Biochemist: The target is a surface-adhesin protein E-like domain-containing protein from a Burkholderiaceae bacterium, possibly just one domain of it: MDLREVNVFVLSNYVFQTSSGEKSVLVRQRLDCNRGRYKILAFKSFSKTNAKGNMIISNGVSKGWLYIAPRTPDSILQKIVCSG

The starting binder is a nanobody, numbered sequentially rather than by an antibody scheme: QVQLQESGGGLVQPGGSLRLSCAASGSTSGIYLMGWYRQAPGKQRELVAAIEIGGSTNYADSVKGRFTISRDNAKNTVYLQMNSLKPEDTAVYYCTAADFMRAREYWGQGTQVTVSS

Modelled complex:
């Protein structure tokens, strides 16, 4: 029973276009609230902000668990998603 | 913040090999893509090779079959194995990393590769 694992989509808008032409990236993650860890399940990147324009990269990823460091943007996301 | 430190550049004769390394340090948990760009004098910066966190790779046509990008996730380090080097590979090679959590692309300071007899 995996009651404290949550799927989360994170949309990030780049202030400056990347060298690959990206202005946004959408990432699907699975957070393990009990252990303070997450893994990246998939990502797509786009030529305009807010996941608009042309899709530049699309990948399903089976990456191992990453542990969330305190006082990072990752830890803020964890507190919001895992509270409750 | 992410800091990228390149190493492994140098002078090599045509047909030789070099291995570049790029170590990422700092808050690296949001990095989903790392790669190498190069810029020769008077030329535009161009992609050489990139590797996604899932292992998928992409190469410029001019280096396919000669260069191999790889990643050691435990060390947050990417490598560029450059074989069969040619004078036209002479350039400053820059490591890059894209970070979705901070919405930033990071660049190293570059390492010089010179292929000359």
């Amino acid at each position: 029973m995996d009651l404290r694992e949550v799927n989360v989509f994170v949309l990030s808008n780049y202030v400056f276009q990347t060298s690959s032409g990206e202005k946004s990236v959408l990432v699907r993650q699975r957070l393990d609230c009990n252990r303070g860890r997450y893994k990246i399940l998939a990502f797509k990147s786009f030529s305009k902000t807010n996941a608009k324009g042309n899709m530049i990269i699309s990948n399903g990823v089976s990456k191992g668990w990453l542990y969330i460091a305190p006082r990072t943007p990752d830890s803020i996301l964890q507190k919001i998603v895992c509270s409750g | 913040q992410v800091q990228l430190q390149e190493s492994g550049g140098g002078l090599v004769q045509p047909g030789g090999s070099l291995r570049l390394s790029c170590a990422a340090s700092g808050s690296t948990s949001g990095i989903y893509l790392m790669g190498w760009y190069r810029q020769a004098p008077g030329k535009q910066r161009e992609l050489v090779a990139a590797i996604e966190i899932g292992g998928s790779t992409n190469y410029a046509d001019s280096v396919k079959g000669r260069f191999t990008i790889s990643r050691d996730n435990a060390k947050n380090t990417v490598y560029l194995q450059m074989n069969s080097l040619k004078p036209e590979d002479t350039a400053v090679y820059y490591c890059t990393a894209a970070d979705f959590m901070r919405a930033r692309e990071y660049w190293g300071q570059g390492t010089q590769v010179t292929v000359s007899s």

What is the site like?

Structural biologist: The target offers hydrophobic strand residues, including Val25, Val27, Ile40 and Phe43, flanked by a polar loop carrying Ser19, Ser20 and Glu22 and a helix carrying Asp74. All three of the binder's CDR loops reach it. The structures and outcomes all come from computer prediction, with nothing measured in a lab.

Biochemist: What does Phe100Ala, in the binder's CDR3, do?

Structural biologist: It is predicted to impair binding. Phe100 rests against the target's Val27, Gln29 and Ile40, and its backbone hydrogen-bonds to Ser12. The mutant has no reliable pose, probably because a methyl group cannot fill the ring's space.

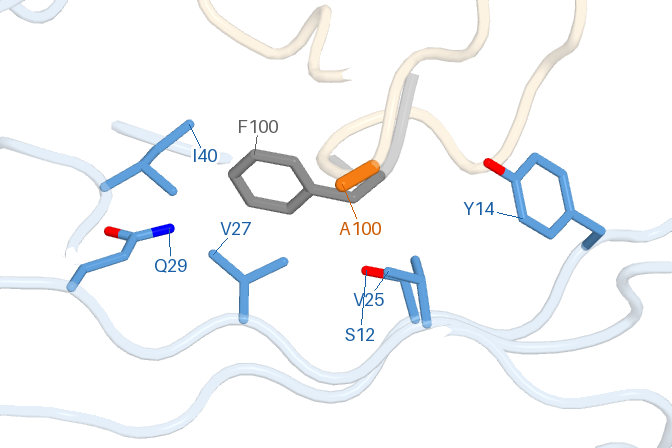
Phe100Ala near the target's Val27, Gln29 and Ile40, with the old side chain gray, the new one orange and target residues blue. Dashes in these pictures mark polar contacts in a single prediction; only those that persist from model to model count as bonds in the text.

Biochemist: And Tyr32Arg, in CDR1?

Structural biologist: Predicted binding is weaker. Tyr32 lies against the target's Tyr14, Val25 and Phe43 and hydrogen-bonds to Tyr14 and Glu22. The arginine mutant cannot be placed with confidence; a flexible, charged chain presumably suits that largely hydrophobic spot poorly.

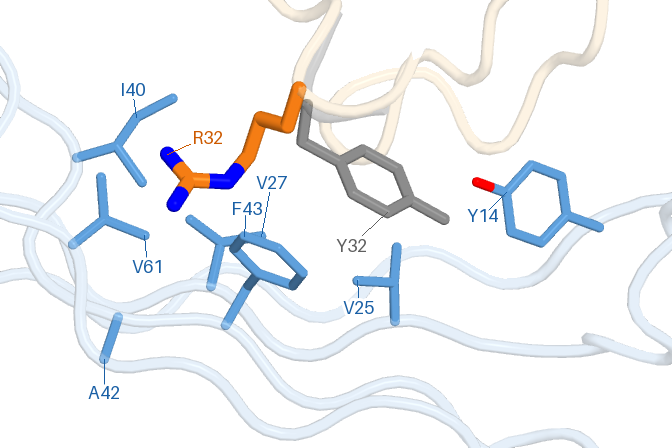
Tyr32Arg, overlaid on the earlier pose, near the target's Tyr14, Val25 and Phe43.

Biochemist: What about Tyr32Ile together with Arg104Phe in CDR3?

Structural biologist: That mutant ranks lower, and its pose is uncertain. Isoleucine is hydrophobic but lacks tyrosine's ring and hydroxyl, while Arg104 only grazes the target's Tyr14. I suspect position 32, though the two replacements are not separated.

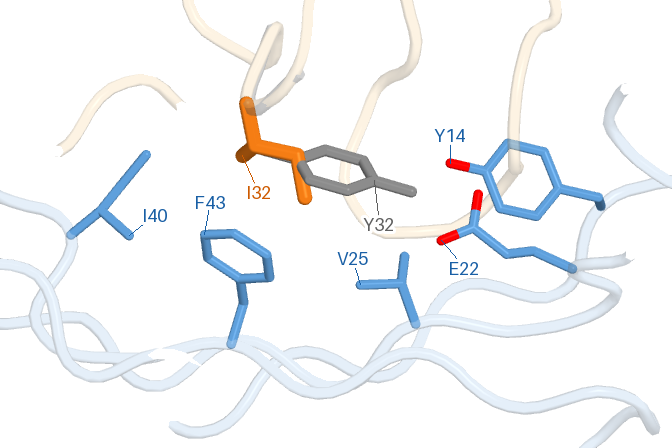
Tyr32Ile, overlaid on the earlier pose, near the target's Tyr14, Glu22 and Phe43.

Biochemist: And Tyr32Ile paired with Ala103Ser?

Structural biologist: The modelled interaction gets weaker, again without a dependable pose. Ala103 sits against the target's Tyr14, so a polar serine could cost something too. Still, the shared replacement points toward the loss of Tyr32.

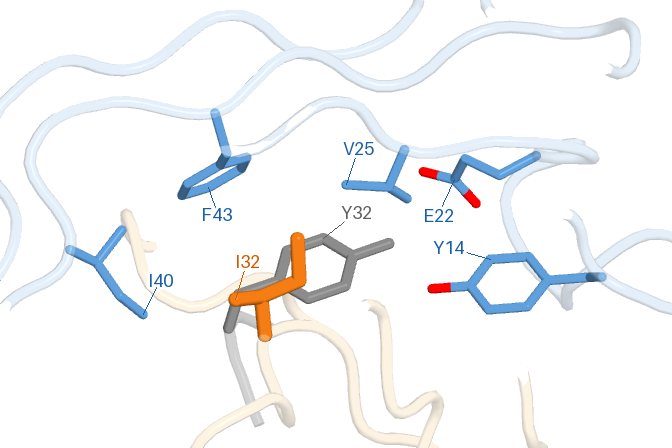
Tyr32Ile beside the target's Tyr14, Glu22, Val25 and Phe43.

Biochemist: How does Ile53Tyr, in CDR2, fare?

Structural biologist: It is predicted to weaken binding. Ile53 nestles among the target's Ile40, Val61 and Lys63. No convincing pose emerges with tyrosine, whose long, rigid ring and polar tip may not fit there.

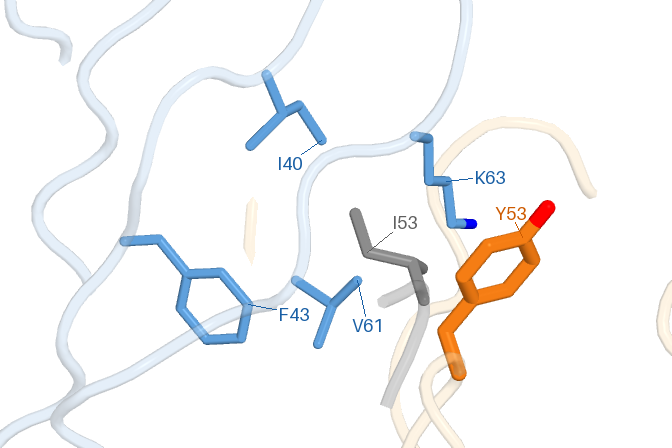
Ile53Tyr among the target's Ile40, Phe43, Val61 and Lys63.

Biochemist: What happens with Phe100Ile?

Structural biologist: This mutant ranks lower, and its placement is unreliable. Hydrophobicity alone seems insufficient: a shorter, branched side chain probably cannot cover the target's Val27, Gln29 and Ile40 as the flat ring does.

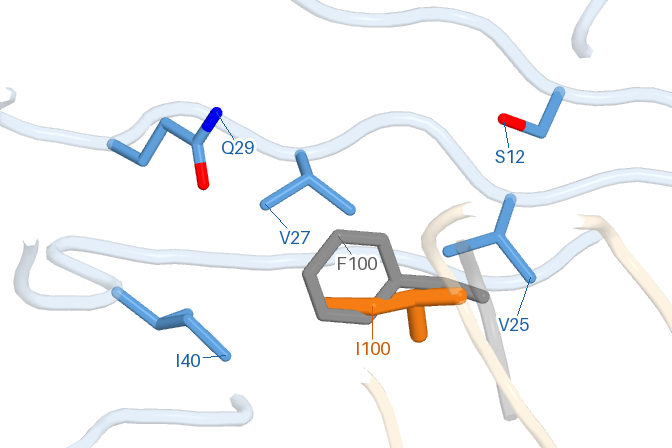
Phe100Ile near the target's Ser12, Val27, Gln29 and Ile40.

Biochemist: And Ala98Arg, in CDR3?

Structural biologist: It is predicted to improve binding, and becomes the best design so far. Ala98 hardly reaches the target's Tyr14. Arginine extends to the polar loop, lying along Thr18 and Glu22, hydrogen-bonding to Ser19 and Ser20, and forming a salt bridge with Glu22. That apparently outweighs the hydrogen bond the binder's Tyr37 loses to Ser20.

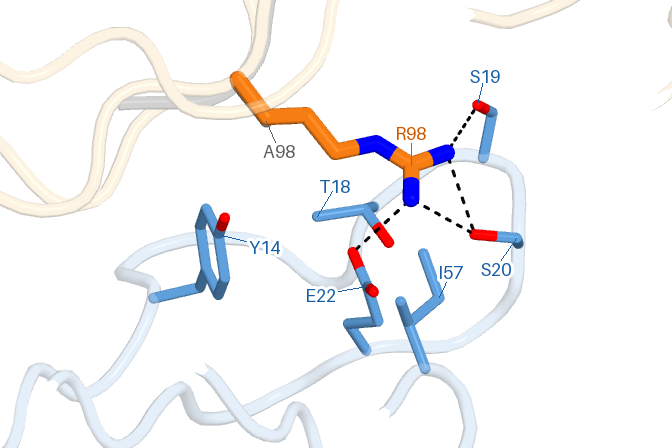
Ala98Arg beside the target's Thr18, Ser19, Ser20 and Glu22.

Biochemist: With Arg98 in place, what does Met101Trp do in the same loop?

Structural biologist: Predicted binding is much stronger, so Trp101 is carried forward too. Methionine touches the target's Pro73 and Asp74, whereas tryptophan reaches Val10, Pro73 and Leu77. Its broad ring likely buries more hydrophobic surface between strand and helix, even though the binder's Ser29 loses a backbone hydrogen bond to the target's Tyr38.

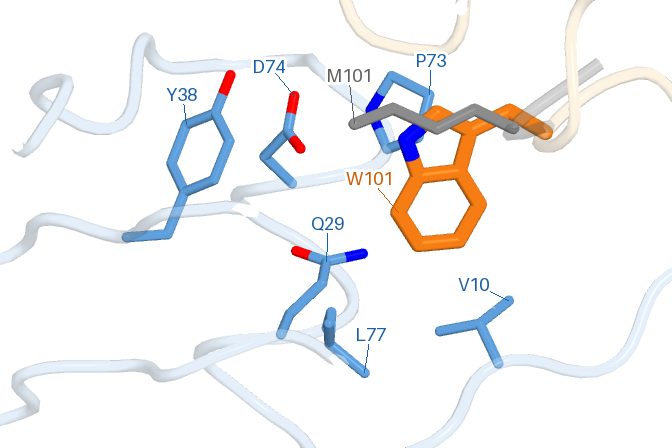
Ala98Arg aside, Met101Trp is shown among the target's Val10, Pro73, Asp74 and Leu77.

Biochemist: What about Asp99Tyr, between those two?

Structural biologist: The modelled interaction gets much weaker, with no trustworthy pose. Asp99 only brushes the target's Tyr14, so its contacts do not explain this. It may help shape CDR3, or the ring may lack room.

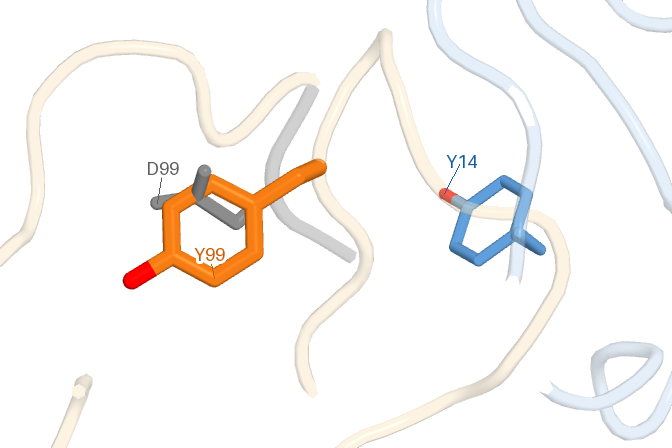
Asp99Tyr, overlaid on the earlier pose, near the target's Tyr14.

Biochemist: And Ser29Asn in CDR1 with Glu105Lys in CDR3?

Structural biologist: The pair ranks far lower and cannot be positioned reliably. Ser29 hydrogen-bonds to the target's Asp74. Glu105 lies against Thr18 and Ser19 of the target, hydrogen-bonding to both the side chain and backbone of Ser19. Lysine cannot accept those bonds, but this mutant alone cannot assign blame.

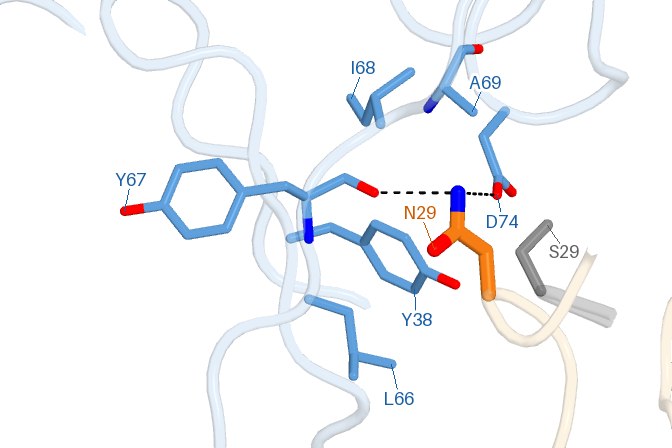
Ser29Asn near the target's Tyr38, Leu66, Tyr67 and Asp74.

Biochemist: What does Arg98Met do?

Structural biologist: It is predicted to weaken binding sharply. Methionine still lies along the target's Thr18 and Glu22, but the salt bridge and the hydrogen bonds to Ser19 and Ser20 disappear. The binder's Tyr32 also loses its bond to Glu22. Arginine's charged, hydrogen-bonding tip seems to matter more than its length.

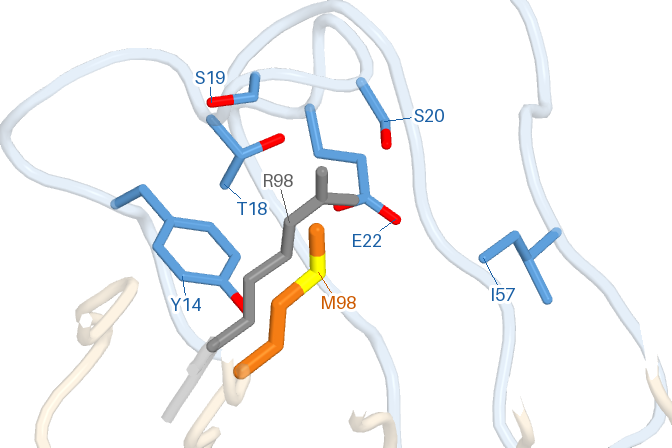
Arg98Met beside the target's Thr18, Ser19, Ser20 and Glu22.

Biochemist: How about Tyr32Asn?

Structural biologist: Predicted binding is far weaker, and the pose is uncertain. Asparagine can hydrogen-bond, but is probably too short to reach the target's Glu22 or cover Val25 and Phe43. Taken with arginine and isoleucine, this suggests the position needs both ring and hydroxyl.

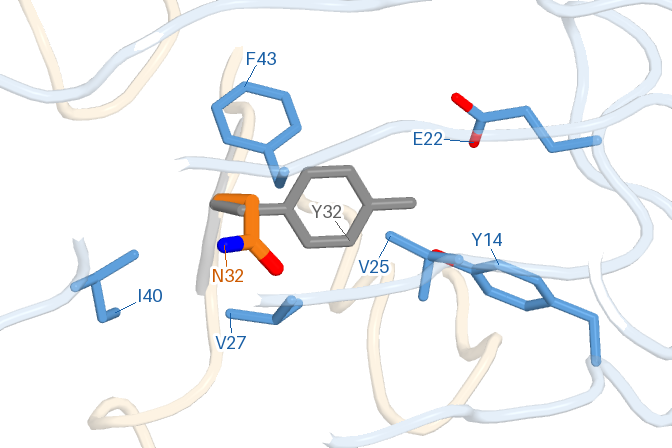
Tyr32Asn, overlaid on the earlier pose, near the target's Tyr14, Glu22, Val25 and Phe43.

Biochemist: And Ile53Gln?

Structural biologist: It ranks far lower. In the best design so far, Ile53 contacts the target's Phe43 and Val61; glutamine trades both for Ile40, and the binder's Tyr32 loses its bond to Glu22. A polar amide is likely a poor match for this hydrophobic patch.

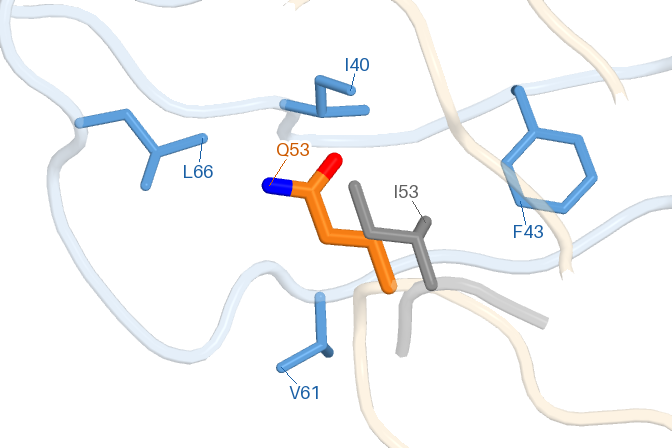
Ile53Gln among the target's Ile40, Phe43 and Val61.

Biochemist: What about Ser29Asn together with Ile53Leu?

Structural biologist: The modelled interaction gets stronger, making this the best design so far. Asn29 keeps the hydrogen bond to the target's Asp74, adds one to the backbone of Tyr67 and touches Leu66. Leu53 retains the target's Phe43 and Val61 and adds Ile40. Either could contribute. Since asparagine is accommodated here, Glu105Lys looks the likelier cause of the earlier pair's drop.

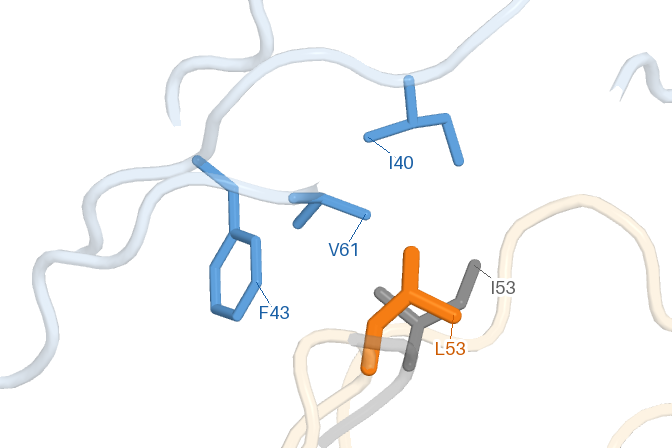
Ile53Leu among the target's Ile40, Phe43 and Val61.

Biochemist: From there, what do Asp99Asn and Arg102Leu do in CDR3?

Structural biologist: Together they are predicted to impair binding. Position 99 stays marginal to the target's Tyr14, while leucine loses most of arginine's contact with Pro73. The binder's Ala103 also slips off Tyr14. Removing two charges may unsettle the loop, but neither replacement can be singled out.

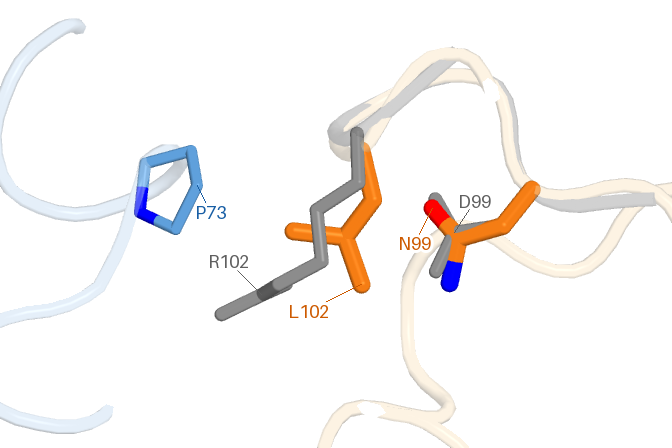
Arg102Leu, from the mutant that also carries Asp99Asn, beside the target's Pro73.

Biochemist: And Leu33Phe in CDR1 with Arg102Trp?

Structural biologist: Predicted binding is essentially unchanged, so neither is kept. Phe33 settles against the target's Ile57, which leucine only skims, and Trp102 meets Pro73 as arginine does. The binder's Tyr37 and Arg98 lose hydrogen bonds to the target's Ser19, so gains and losses may cancel.

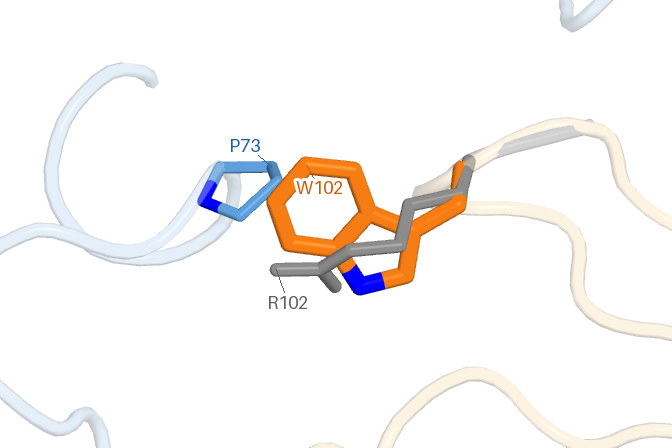
Arg102Trp beside the target's Pro73.

Biochemist: What does Phe100Pro do?

Structural biologist: The modelled interaction gets far weaker. Phe100 now covers the target's Val10, Val27 and Ile40, with its backbone bonded to Ser12. Proline gives all that up for a contact with Phe43, and the binder's Tyr32 loses its hydrogen bonds to Tyr14 and Glu22. Besides removing the aromatic ring, proline probably bends the loop.

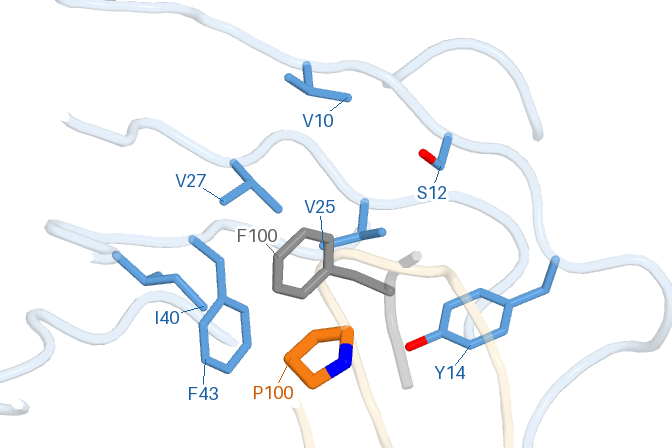
Phe100Pro near the target's Val10, Ser12, Val27, Ile40 and Phe43.

Biochemist: And Arg98Ala?

Structural biologist: It ranks lower. Alanine scarcely reaches the target's Tyr14 and Glu22, and the salt bridge and serine hydrogen bonds are gone. As with methionine, the missing polar network is the likely cost.

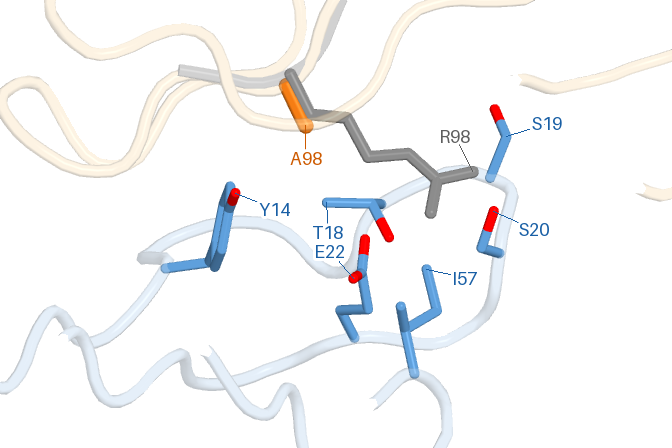
Arg98Ala beside the target's Thr18, Ser19, Ser20 and Glu22.

Biochemist: What about Asn29Ser combined with Arg98Ala?

Structural biologist: Predicted binding is much weaker. Beyond the losses at position 98, Ser29 holds the target's Asp74 but no longer reaches Leu66 or the Tyr67 backbone. The drop exceeds that of Arg98Ala alone, suggesting that Asn29 contributes in its own right.

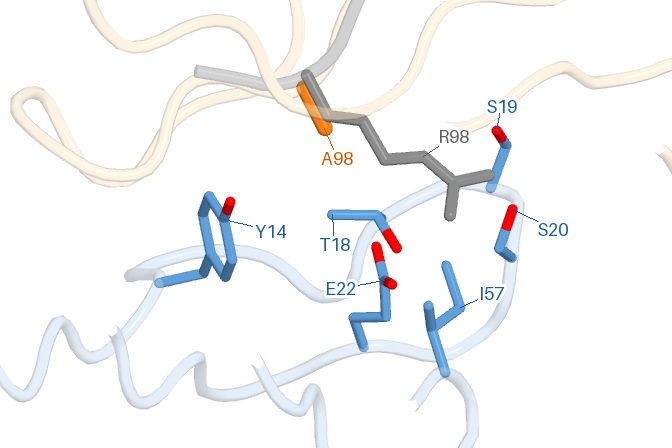
Arg98Ala near the target's Tyr14, Ser19, Ser20 and Glu22.

Biochemist: Which design is best overall?

Structural biologist: The one carrying Ser29Asn, Ile53Leu, Ala98Arg and Met101Trp. It ranks far above the start, with a confidently predicted interface: QVQLQESGGGLVQPGGSLRLSCAASGSTNGIYLMGWYRQAPGKQRELVAAIELGGSTNYADSVKGRFTISRDNAKNTVYLQMNSLKPEDTAVYYCTARDFWRAREYWGQGTQVTVSS

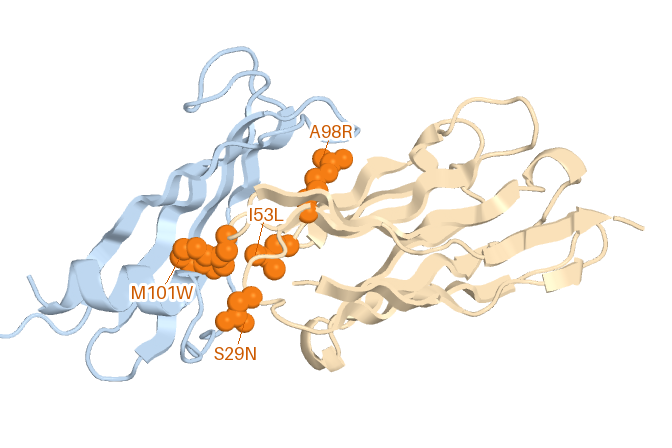
The final complex, with the target pale blue, the binder pale orange and the side chains that differ from the start as orange spheres.

Biochemist: So what does this target want from a binder?

Structural biologist: The predictions favor an aromatic core. The binder's Tyr32 covers the target's Val25 and Phe43 while hydrogen-bonding to Tyr14 and Glu22. Phe100 covers the target's Val10, Val27 and Ile40, and Trp101 spans from Val10 to Pro73 and Leu77, finally also hydrogen-bonding to Tyr38 and Asp74. Binder position 53 suits a medium aliphatic side chain, leucine or isoleucine.

At the edges, they favor polar partners: Arg98 for the target's Glu22 and loop serines, Asn29 for its Asp74 and Tyr67 backbone, and probably Glu105 for its Ser19. They disfavor giving up the rings at binder positions 32 and 100, tyrosine or glutamine at 53, an uncharged side chain at 98, tyrosine at 99 and, less certainly, lysine at 105.